Minibinder substitutions against a Rhodospirillales hemerythrin-like domain-containing protein

Target sequence: MTVISWTEAMSVGNSALDKDHQKLIGMINDLDQSAPDFLELFNAVLDYTTGHFEREEAHLEAIGFPGLDAHRVQHDDFADQVAAMLKQYRTQAFEDDDTRLKDFLWSWLKGHILIEDQRYAAWTRAKGG

Starting minibinder, 80 residues: SKNLTPEEREAKLEAIGLIYFLIAEFRLRRKMKKLGVSPEKQARVLEVFRAQRPALSKAIADEDDERSDRILADLLAQVQ

Structure prediction before any mutation:
Amino acid sequence: MTVISWTEAMSVGNSALDKDHQKLIGMINDLDQSAPDFLELFNAVLDYTTGHFEREEAHLEAIGFPGLDAHRVQHDDFADQVAAMLKQYRTQAFEDDDTRLKDFLWSWLKGHILIEDQRYAAWTRAKGG
Amino acid sequence: SKNLTPEEREAKLEAIGLIYFLIAEFRLRRKMKKLGVSPEKQARVLEVFRAQRPALSKAIADEDDERSDRILADLLAQVQ
């Protein structure tokens, strides 16, 4: 069982974006692969995630982050990977492999927050904020 | 397992259809922004896209991957 807890190392120095990340962590922690409503709740996580991407990108645009285009590509890659995984899941007759969907969300979100989002947090600190 | 009741299979296909629609709309919005499409044209393209929901839902319910892929590709190709 994979559980992620918020730590201050995940902070990007923006309280609204930090709250988005904390909400996402909580939503993903609450996903239950054995529940009959797993896909409905997975959809809710994705809906929140894509809304968060738009808020994050608007922030990066407003502060002039030079890596914004590369950051958008990462968000696009997330969407492409989800679509591919769902097609495979359906093609396999909905086998009990919902753990692949949840594990993907875990791995992607953790890497995004701790590595990719830290790039704009560090750039902001270097520019004096 | 493979042995879903018809009701369980229908519910899963409906949920997947909603997720596909969410992802397709996200992709479409992002392509239009990248190409600099005006807000007015974006609204018109999204209106056409949302009118395709019944066709996309039917393609998913029929498990017709080629048709669902074609619908999504055609919508993305409408952006100049």
């Amino acid at each position: 069982m994979t559980v992620i807890s918020w730590t201050e190392a995940m902070s990007v120095g923006n309280s609204a974006l930090d709250k988005d990340h904390q909400k996402l962590i909580g939503m993903i922690n609450d996903l239950d692969q054995s529940a009959p409503d797993f896909l409905e709740l997975f959809n809710a996580v994705l809906d929140y995630t894509t809304g968060h991407f738009e808020r994050e990108e608007a922030h990066l645009e407003a502060i002039g982050f030079p890596g914004l285009d590369a950051h958008r590509v990462q968000h696009d890659d997330f969407a492409d990977q989800v679509a591919a995984m769902l097609k495979q899941y359906r093609t396999q007759a909905f086998e009990d492999d919902d753990t692949r969907l949840k594990d993907f969300l875990w791995s992607w979100l953790k890497g995004h927050i701790l590595i990719e989002d830290q790039r704009y947090a560090a750039w902001t600190r270097a520019k004096g904020g | 397992s493979k042995n879903l009741t018809p009701e369980e299979r229908e519910a899963k296909l409906e949920a997947i259809g909603l997720i596909y629609f969410l992802i397709a709309e996200f992709r479409l919005r992002r392509k239009m922004k990248k190409l600099g499409v005006s807000p007015e044209k974006q609204a018109r393209v999204l209106e056409v896209f949302r009118a395709q929901r019944p066709a996309l839902s039917k393609a998913i319910a029929d498990e017709d991957d080629e048709r669902s892929d074609r619908i999504l590709a055609d919508l993305l190709a409408q952006v100049q």

The site on this hemerythrin-like protein is almost entirely helical. Target L39, F42, L46, F53, A79, V82 and L86 form a nonpolar strip, bordered by acidic E54, E57, D76 and D80 and by basic K87 and R90. The binder lays its first helix along the strip, presenting I16, I19, L22, I23 and F26, while its R27 and R30 pair with target acids.

All structures and outcomes here are computed predictions, with no experimental check. Each mutant is built from and compared with the working design, the best sequence up to that point. Residues belong to the binder unless marked as the target's.

1. D69→E lengthens an acidic side chain in helix 3 that has no stable contact with the target. Predicted binding is unchanged. The glutamate finds no partner either, which probably explains the indifference, and the starting sequence remains the working design.

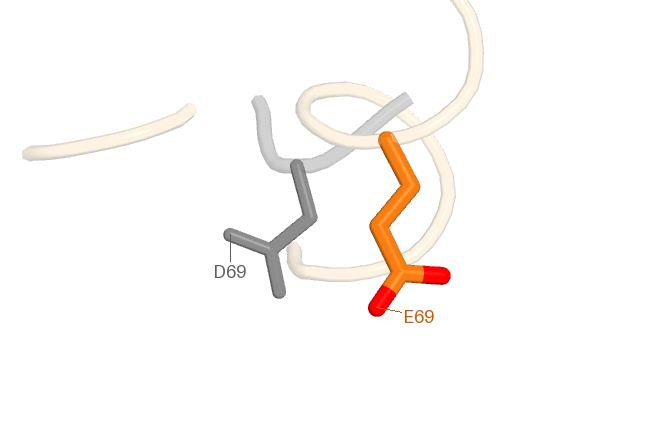
D69→E, with the old binder overlaid on the new pose, the old side chain gray and the new one orange; target residues, otherwise blue, are too distant to appear. Dashes in these pictures mark polar contacts in a single prediction; the text counts only contacts that most of the models share.

2. F26→Y adds a hydroxyl to the helix 1 ring that rests against target T50, F53 and A79. The substitution is expected to help and enters the working design. Tyrosine keeps the same partners, while I23 gains target A83, R27 gains target A79, and contacts near the start of the helix rearrange. The benefit may come from how the helix settles, since no hydrogen bond to the target accounts for it.

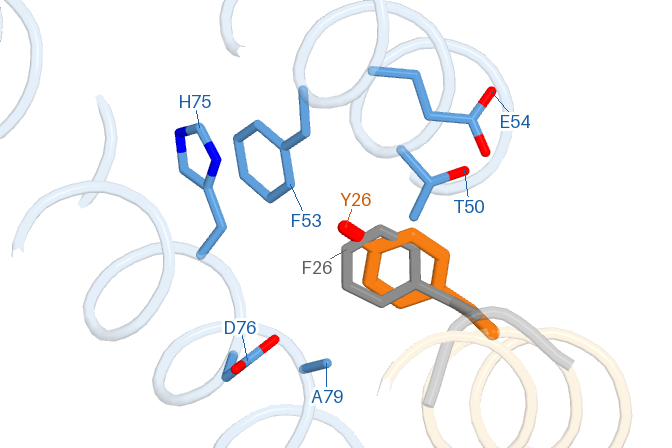
F26→Y among target T50, F53, H75, D76 and A79.

3. I60→L alters a helix 2 residue whose backbone hydrogen-bonds to target R90. Predicted binding is reduced, so I60 stays. Leucine holds no lasting contact, and I23 loses target A83. The different branching may shift the backbone away from the arginine.

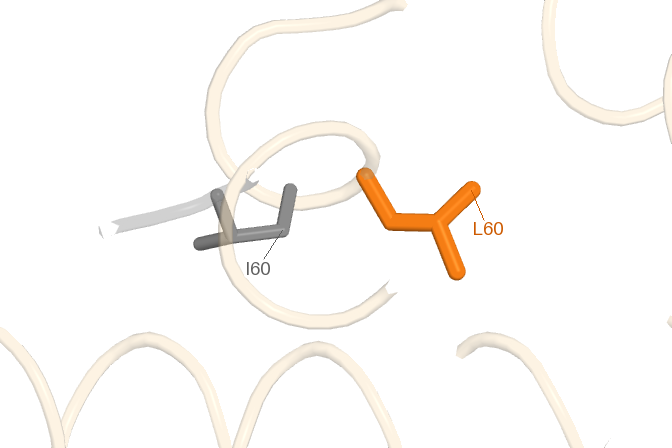
I60→L, with the old binder overlaid on the new pose and no target residue near enough to draw.

4. K2→R, I19→V and I60→S are made together. Loop residue K2 grazes target S34 and E95, I19 in helix 1 sits against target L39, F42, N43 and L86, and I60 bonds to target R90. The set is computed to be unfavorable and is dropped. R2 has no stable partner, V19 retains only target N43 and L86, and S60 just brushes target R90. Lost nonpolar bulk is a plausible cause, though no single substitution is isolated.

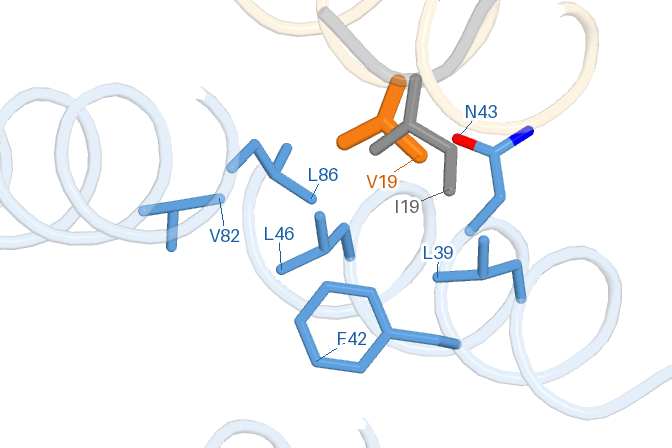
I19→V with target L39, F42, N43 and L86.

5. R29→K changes the helix 1 residue that forms a salt bridge with target E54. The predicted effect is negative, and R29 is retained. Lysine preserves the bridge, but I19, Y20 and I23 lose target F42, K87 and A83, respectively. The cost may therefore lie in a looser fit elsewhere along the helix.

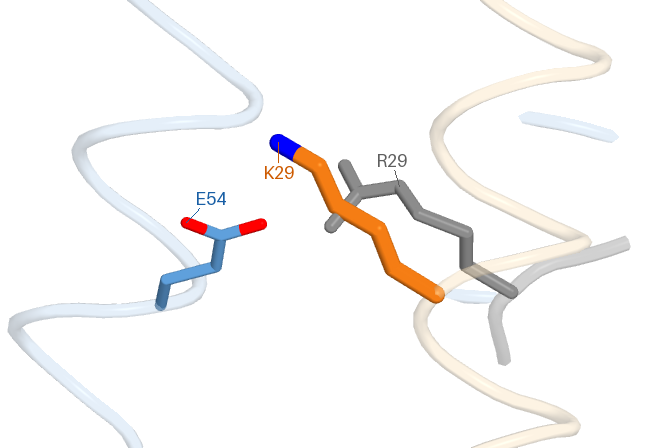
R29→K beside target E54.

6. Y26→H puts a smaller, more polar ring where tyrosine meets target T50, F53 and A79. This is expected to hurt and is not kept. Histidine touches target H75 and A79 and hydrogen-bonds to target D76, but leaves target T50 and F53. The new bond apparently does not repay the lost packing.

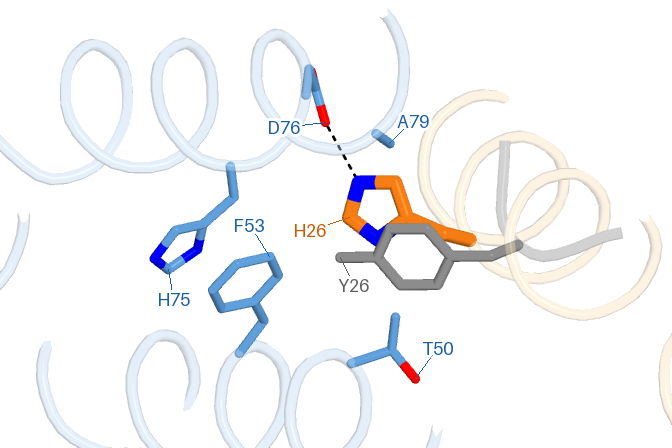
Y26→H with target T50, F53, H75, D76 and A79.

7. Y26→T replaces the same ring, lying against target T50, F53 and A79, with a short branched side chain. Predicted binding is greatly reduced, and Y26 stays. Threonine reaches only target T50, while I19, Y20 and I23 also shed contacts. It is probably too small to span this patch.

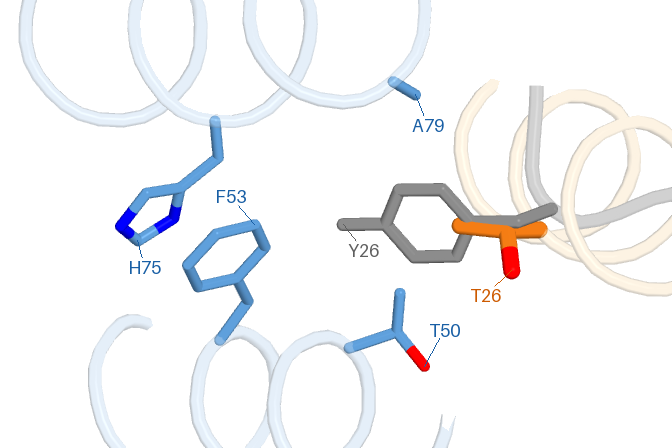
Y26→T with target T50, F53, H75 and A79.

8. I19→L, L22→P and S68→D are combined. I19 contacts target L39, F42, N43 and L86, L22 lies on target L46 and D47, and S68 in helix 3 skims target K87. The mutant is inferior by the score and is set aside. L19 adds target L46, P22 keeps the old partners, D68 has none, and Y26 gains hydrogen bonds to target D76, but Y20 and I23 lose target A83. Proline lacks a backbone hydrogen-bond donor and may strain helix 1, although it is not tested alone.

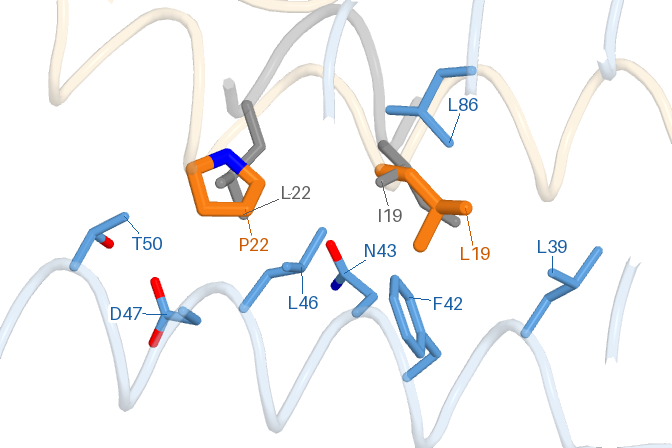
I19→L and L22→P with target L39, F42, N43, L46, D47 and L86.

9. K2→R and K12→R accompany Y26→F. K2 lightly touches target S34 and E95, K12 in helix 1 leans on target Y89, and Y26 covers target T50, F53 and A79. The predicted effect is negative, so none is adopted. R2 grazes target F94, R12 meets target L39 and forms a salt bridge with target D98, and F26 keeps the ring's partners. Y20 and I23 lose target A83. Undoing mutant 2 could explain the decline, but the other substitutions may contribute.

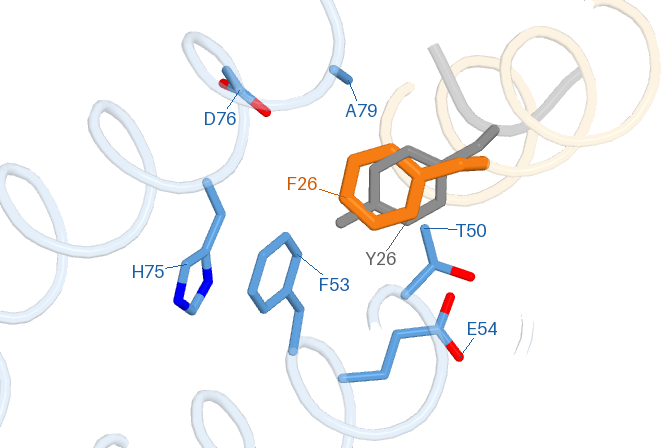
Y26→F among target T50, F53, H75, D76 and A79.

10. K2→R comes with Y20→L and I23→M in helix 1. K2 brushes target S34 and E95, Y20 contacts target A83, L86 and K87, and I23 contacts target A79, V82 and A83. Predicted binding is reduced, and the working design stands. R2 skims target A93, F94 and E95, L20 keeps the tyrosine's partners, and M23 trades target A83 for L46. I19 loses target F42, suggesting that the reshaped helix face fits less closely.

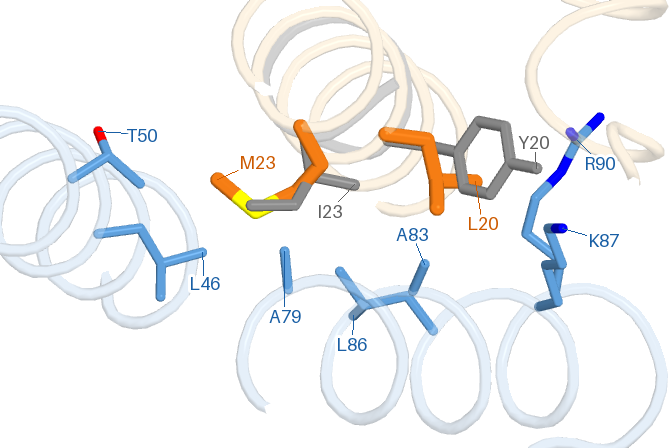
I23→M and Y20→L with target L46, A79, A83, L86 and K87.

11. K2→Q, I19→V and I60→K alter the residues that respectively graze target S34 and E95, sit against target L39, F42, N43 and L86, and bond to target R90. The combination is expected to hurt and is discarded. Q2 makes no lasting contact, V19 loses target L39, and K60 brings a positive charge close to target R90. Repulsion and thinner packing may outweigh the bonds K12 gains to target Y89 and D98.

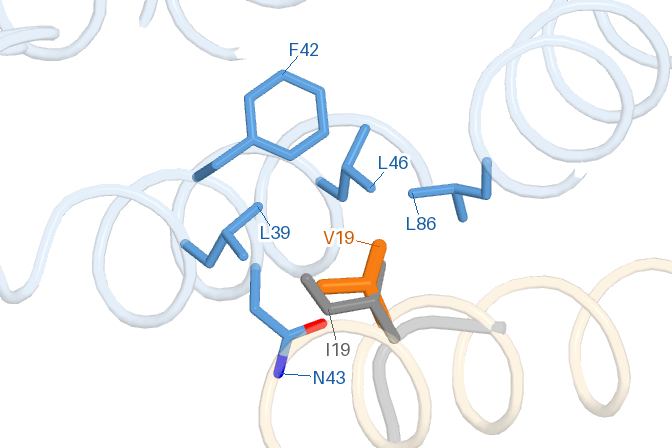
I19→V with target L39, F42, N43, L46 and L86.

12. I60→F, E63→G and L75→V are made together. I60 bonds through its backbone to target R90, loop residue E63 rests against that same arginine, and L75 in helix 3 has no stable target contact. Predicted binding is improved, and all three join the working design. F60 keeps the backbone bond and also lies against target L86, K87 and R90. G63 hardly reaches the arginine, V75 stays out of contact, and K12 gains a salt bridge with target D98. The added aromatic packing is a likely contributor, but the credit belongs to the set.

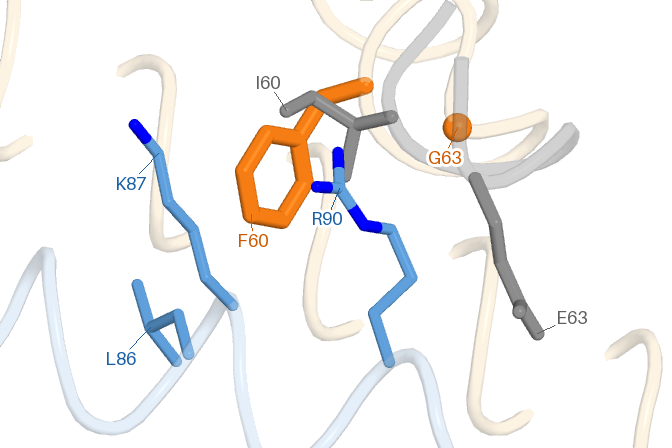
I60→F and E63→G with target L86, K87 and R90.

13. R9→K, L22→F and I23→E all fall in helix 1. R9 has no regular partner, L22 touches target L46 and D47, and I23 touches target A79 and V82. The computed effect is neutral, and the set is not carried forward. K9 and F22 merely brush target F94 and N43, respectively, while E23 meets target L46 and V82. Glutamate's methylene groups may stand in for isoleucine, but the contacts do not fully explain this tolerance.

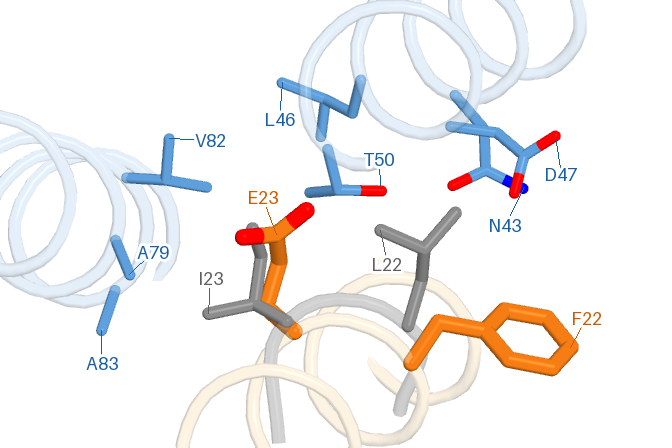
I23→E and L22→F with target N43, L46, D47, A79 and V82.

14. A15→L, Y26→S and G63→D are combined. A15 in helix 1 touches target L39, Y26 spans target T50, F53 and A79, and G63 grazes target R90. The mutant is computed to be unfavorable and is dropped. L15 adds target E40 and D63 forms a salt bridge with target R90, but S26 holds only target T50. The resemblance to mutant 7 points to the missing ring as a probable cause.

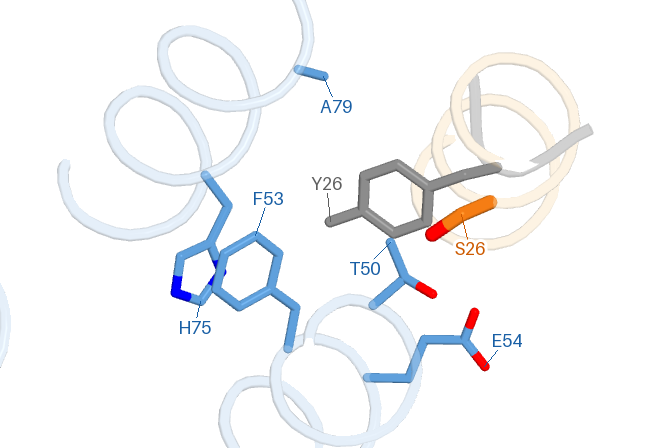
Y26→S with target T50, F53, H75 and A79.

15. R9→L removes a charge from a position with no lasting target contact. Predicted binding is unchanged, so R9 stays. Leucine reaches target Q92, a contact presumably too peripheral to matter much.

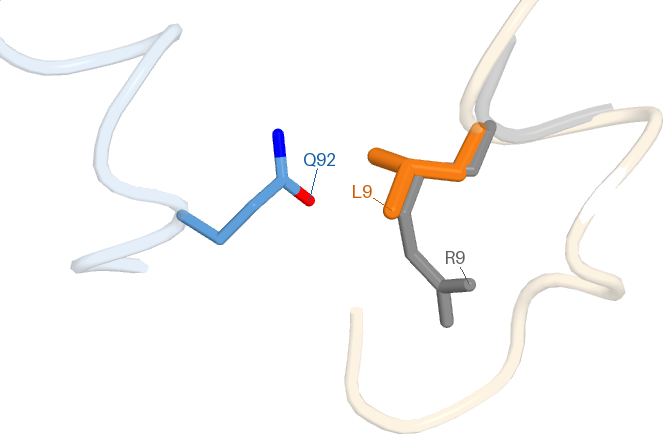
R9→L beside target Q92.

16. R27→Y, R29→Y and R30→V replace a cluster of salt-bridging arginines. R27 pairs with target D80, R29 with target E54, and R30 with target E57 and D76 while also bonding to the backbone of target R72. The mutant is about level by the score, and the arginines remain. Y27 hydrogen-bonds to target A79 and D80, Y29 rests on target E54, and V30 just reaches target D76. The tyrosine contacts may offset the lost bridges, which often contribute little when exposed to water.

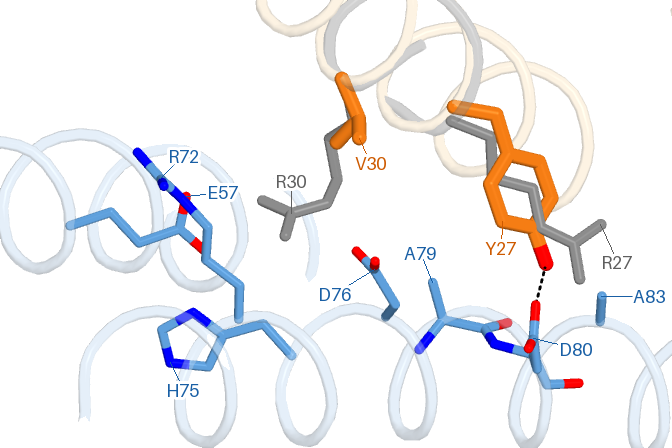
R27→Y and R30→V with target E57, R72, D76, A79 and D80.

17. R29→K returns, now in the working design that carries F60, G63 and V75, where R29 still pairs with target E54. Predicted binding is essentially unchanged, and R29 is kept. Lysine again maintains the salt bridge, this time without the losses along the helix seen in mutant 5. Its effect seems to depend on the surrounding sequence.

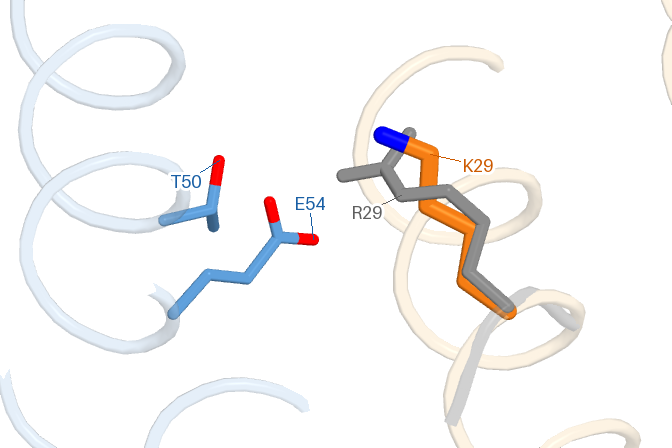
R29→K with target T50 and E54.

The best design overall is mutant 12, which carries F26→Y, I60→F, E63→G and L75→V. Its predicted binding is greatly improved over the start, and its interface is modelled with confidence.

Final sequence: SKNLTPEEREAKLEAIGLIYFLIAEYRLRRKMKKLGVSPEKQARVLEVFRAQRPALSKAFADGDDERSDRILADVLAQVQ

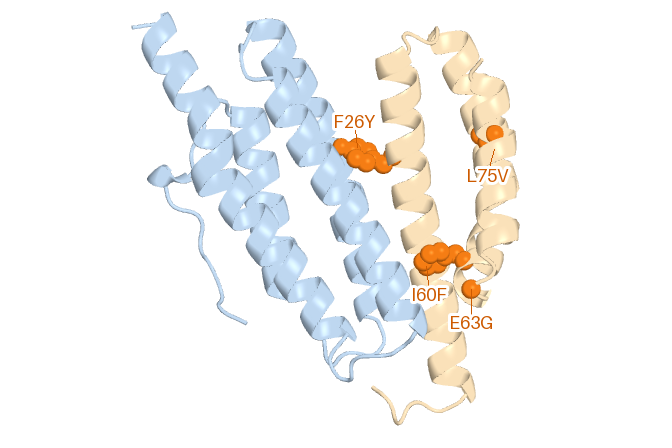
The whole final complex, with the target pale blue, the binder pale orange and the side chains that differ from the start as orange spheres.

The predictions favor a helix that covers the target's nonpolar strip. A15, I16 and I19 gather around target L39, Y20 meets target L86, and L22 and I23 continue over target L46, A79 and V82. The clearest preference is for a large aromatic side chain at position 26, against target T50, F53 and A79, with tyrosine the best of those tried. Isoleucine appears preferable at 19, although its alternatives occur only alongside other substitutions. Phenylalanine at 60, introduced with G63 and V75, adds a second patch on target L86, K87 and R90.

Around this core, the modelled interface pairs K12, R27, R29 and R30 with target acids and D65 with target R90. Those three arginines can be replaced together at little predicted cost, and positions 9 and 69 tolerate the changes tried alone. The predictions argue against histidine or small residues at 26 and leucine at 60. With less certainty, because the evidence comes from combined substitutions, they also disfavor valine at 19, proline at 22, and serine or lysine at 60.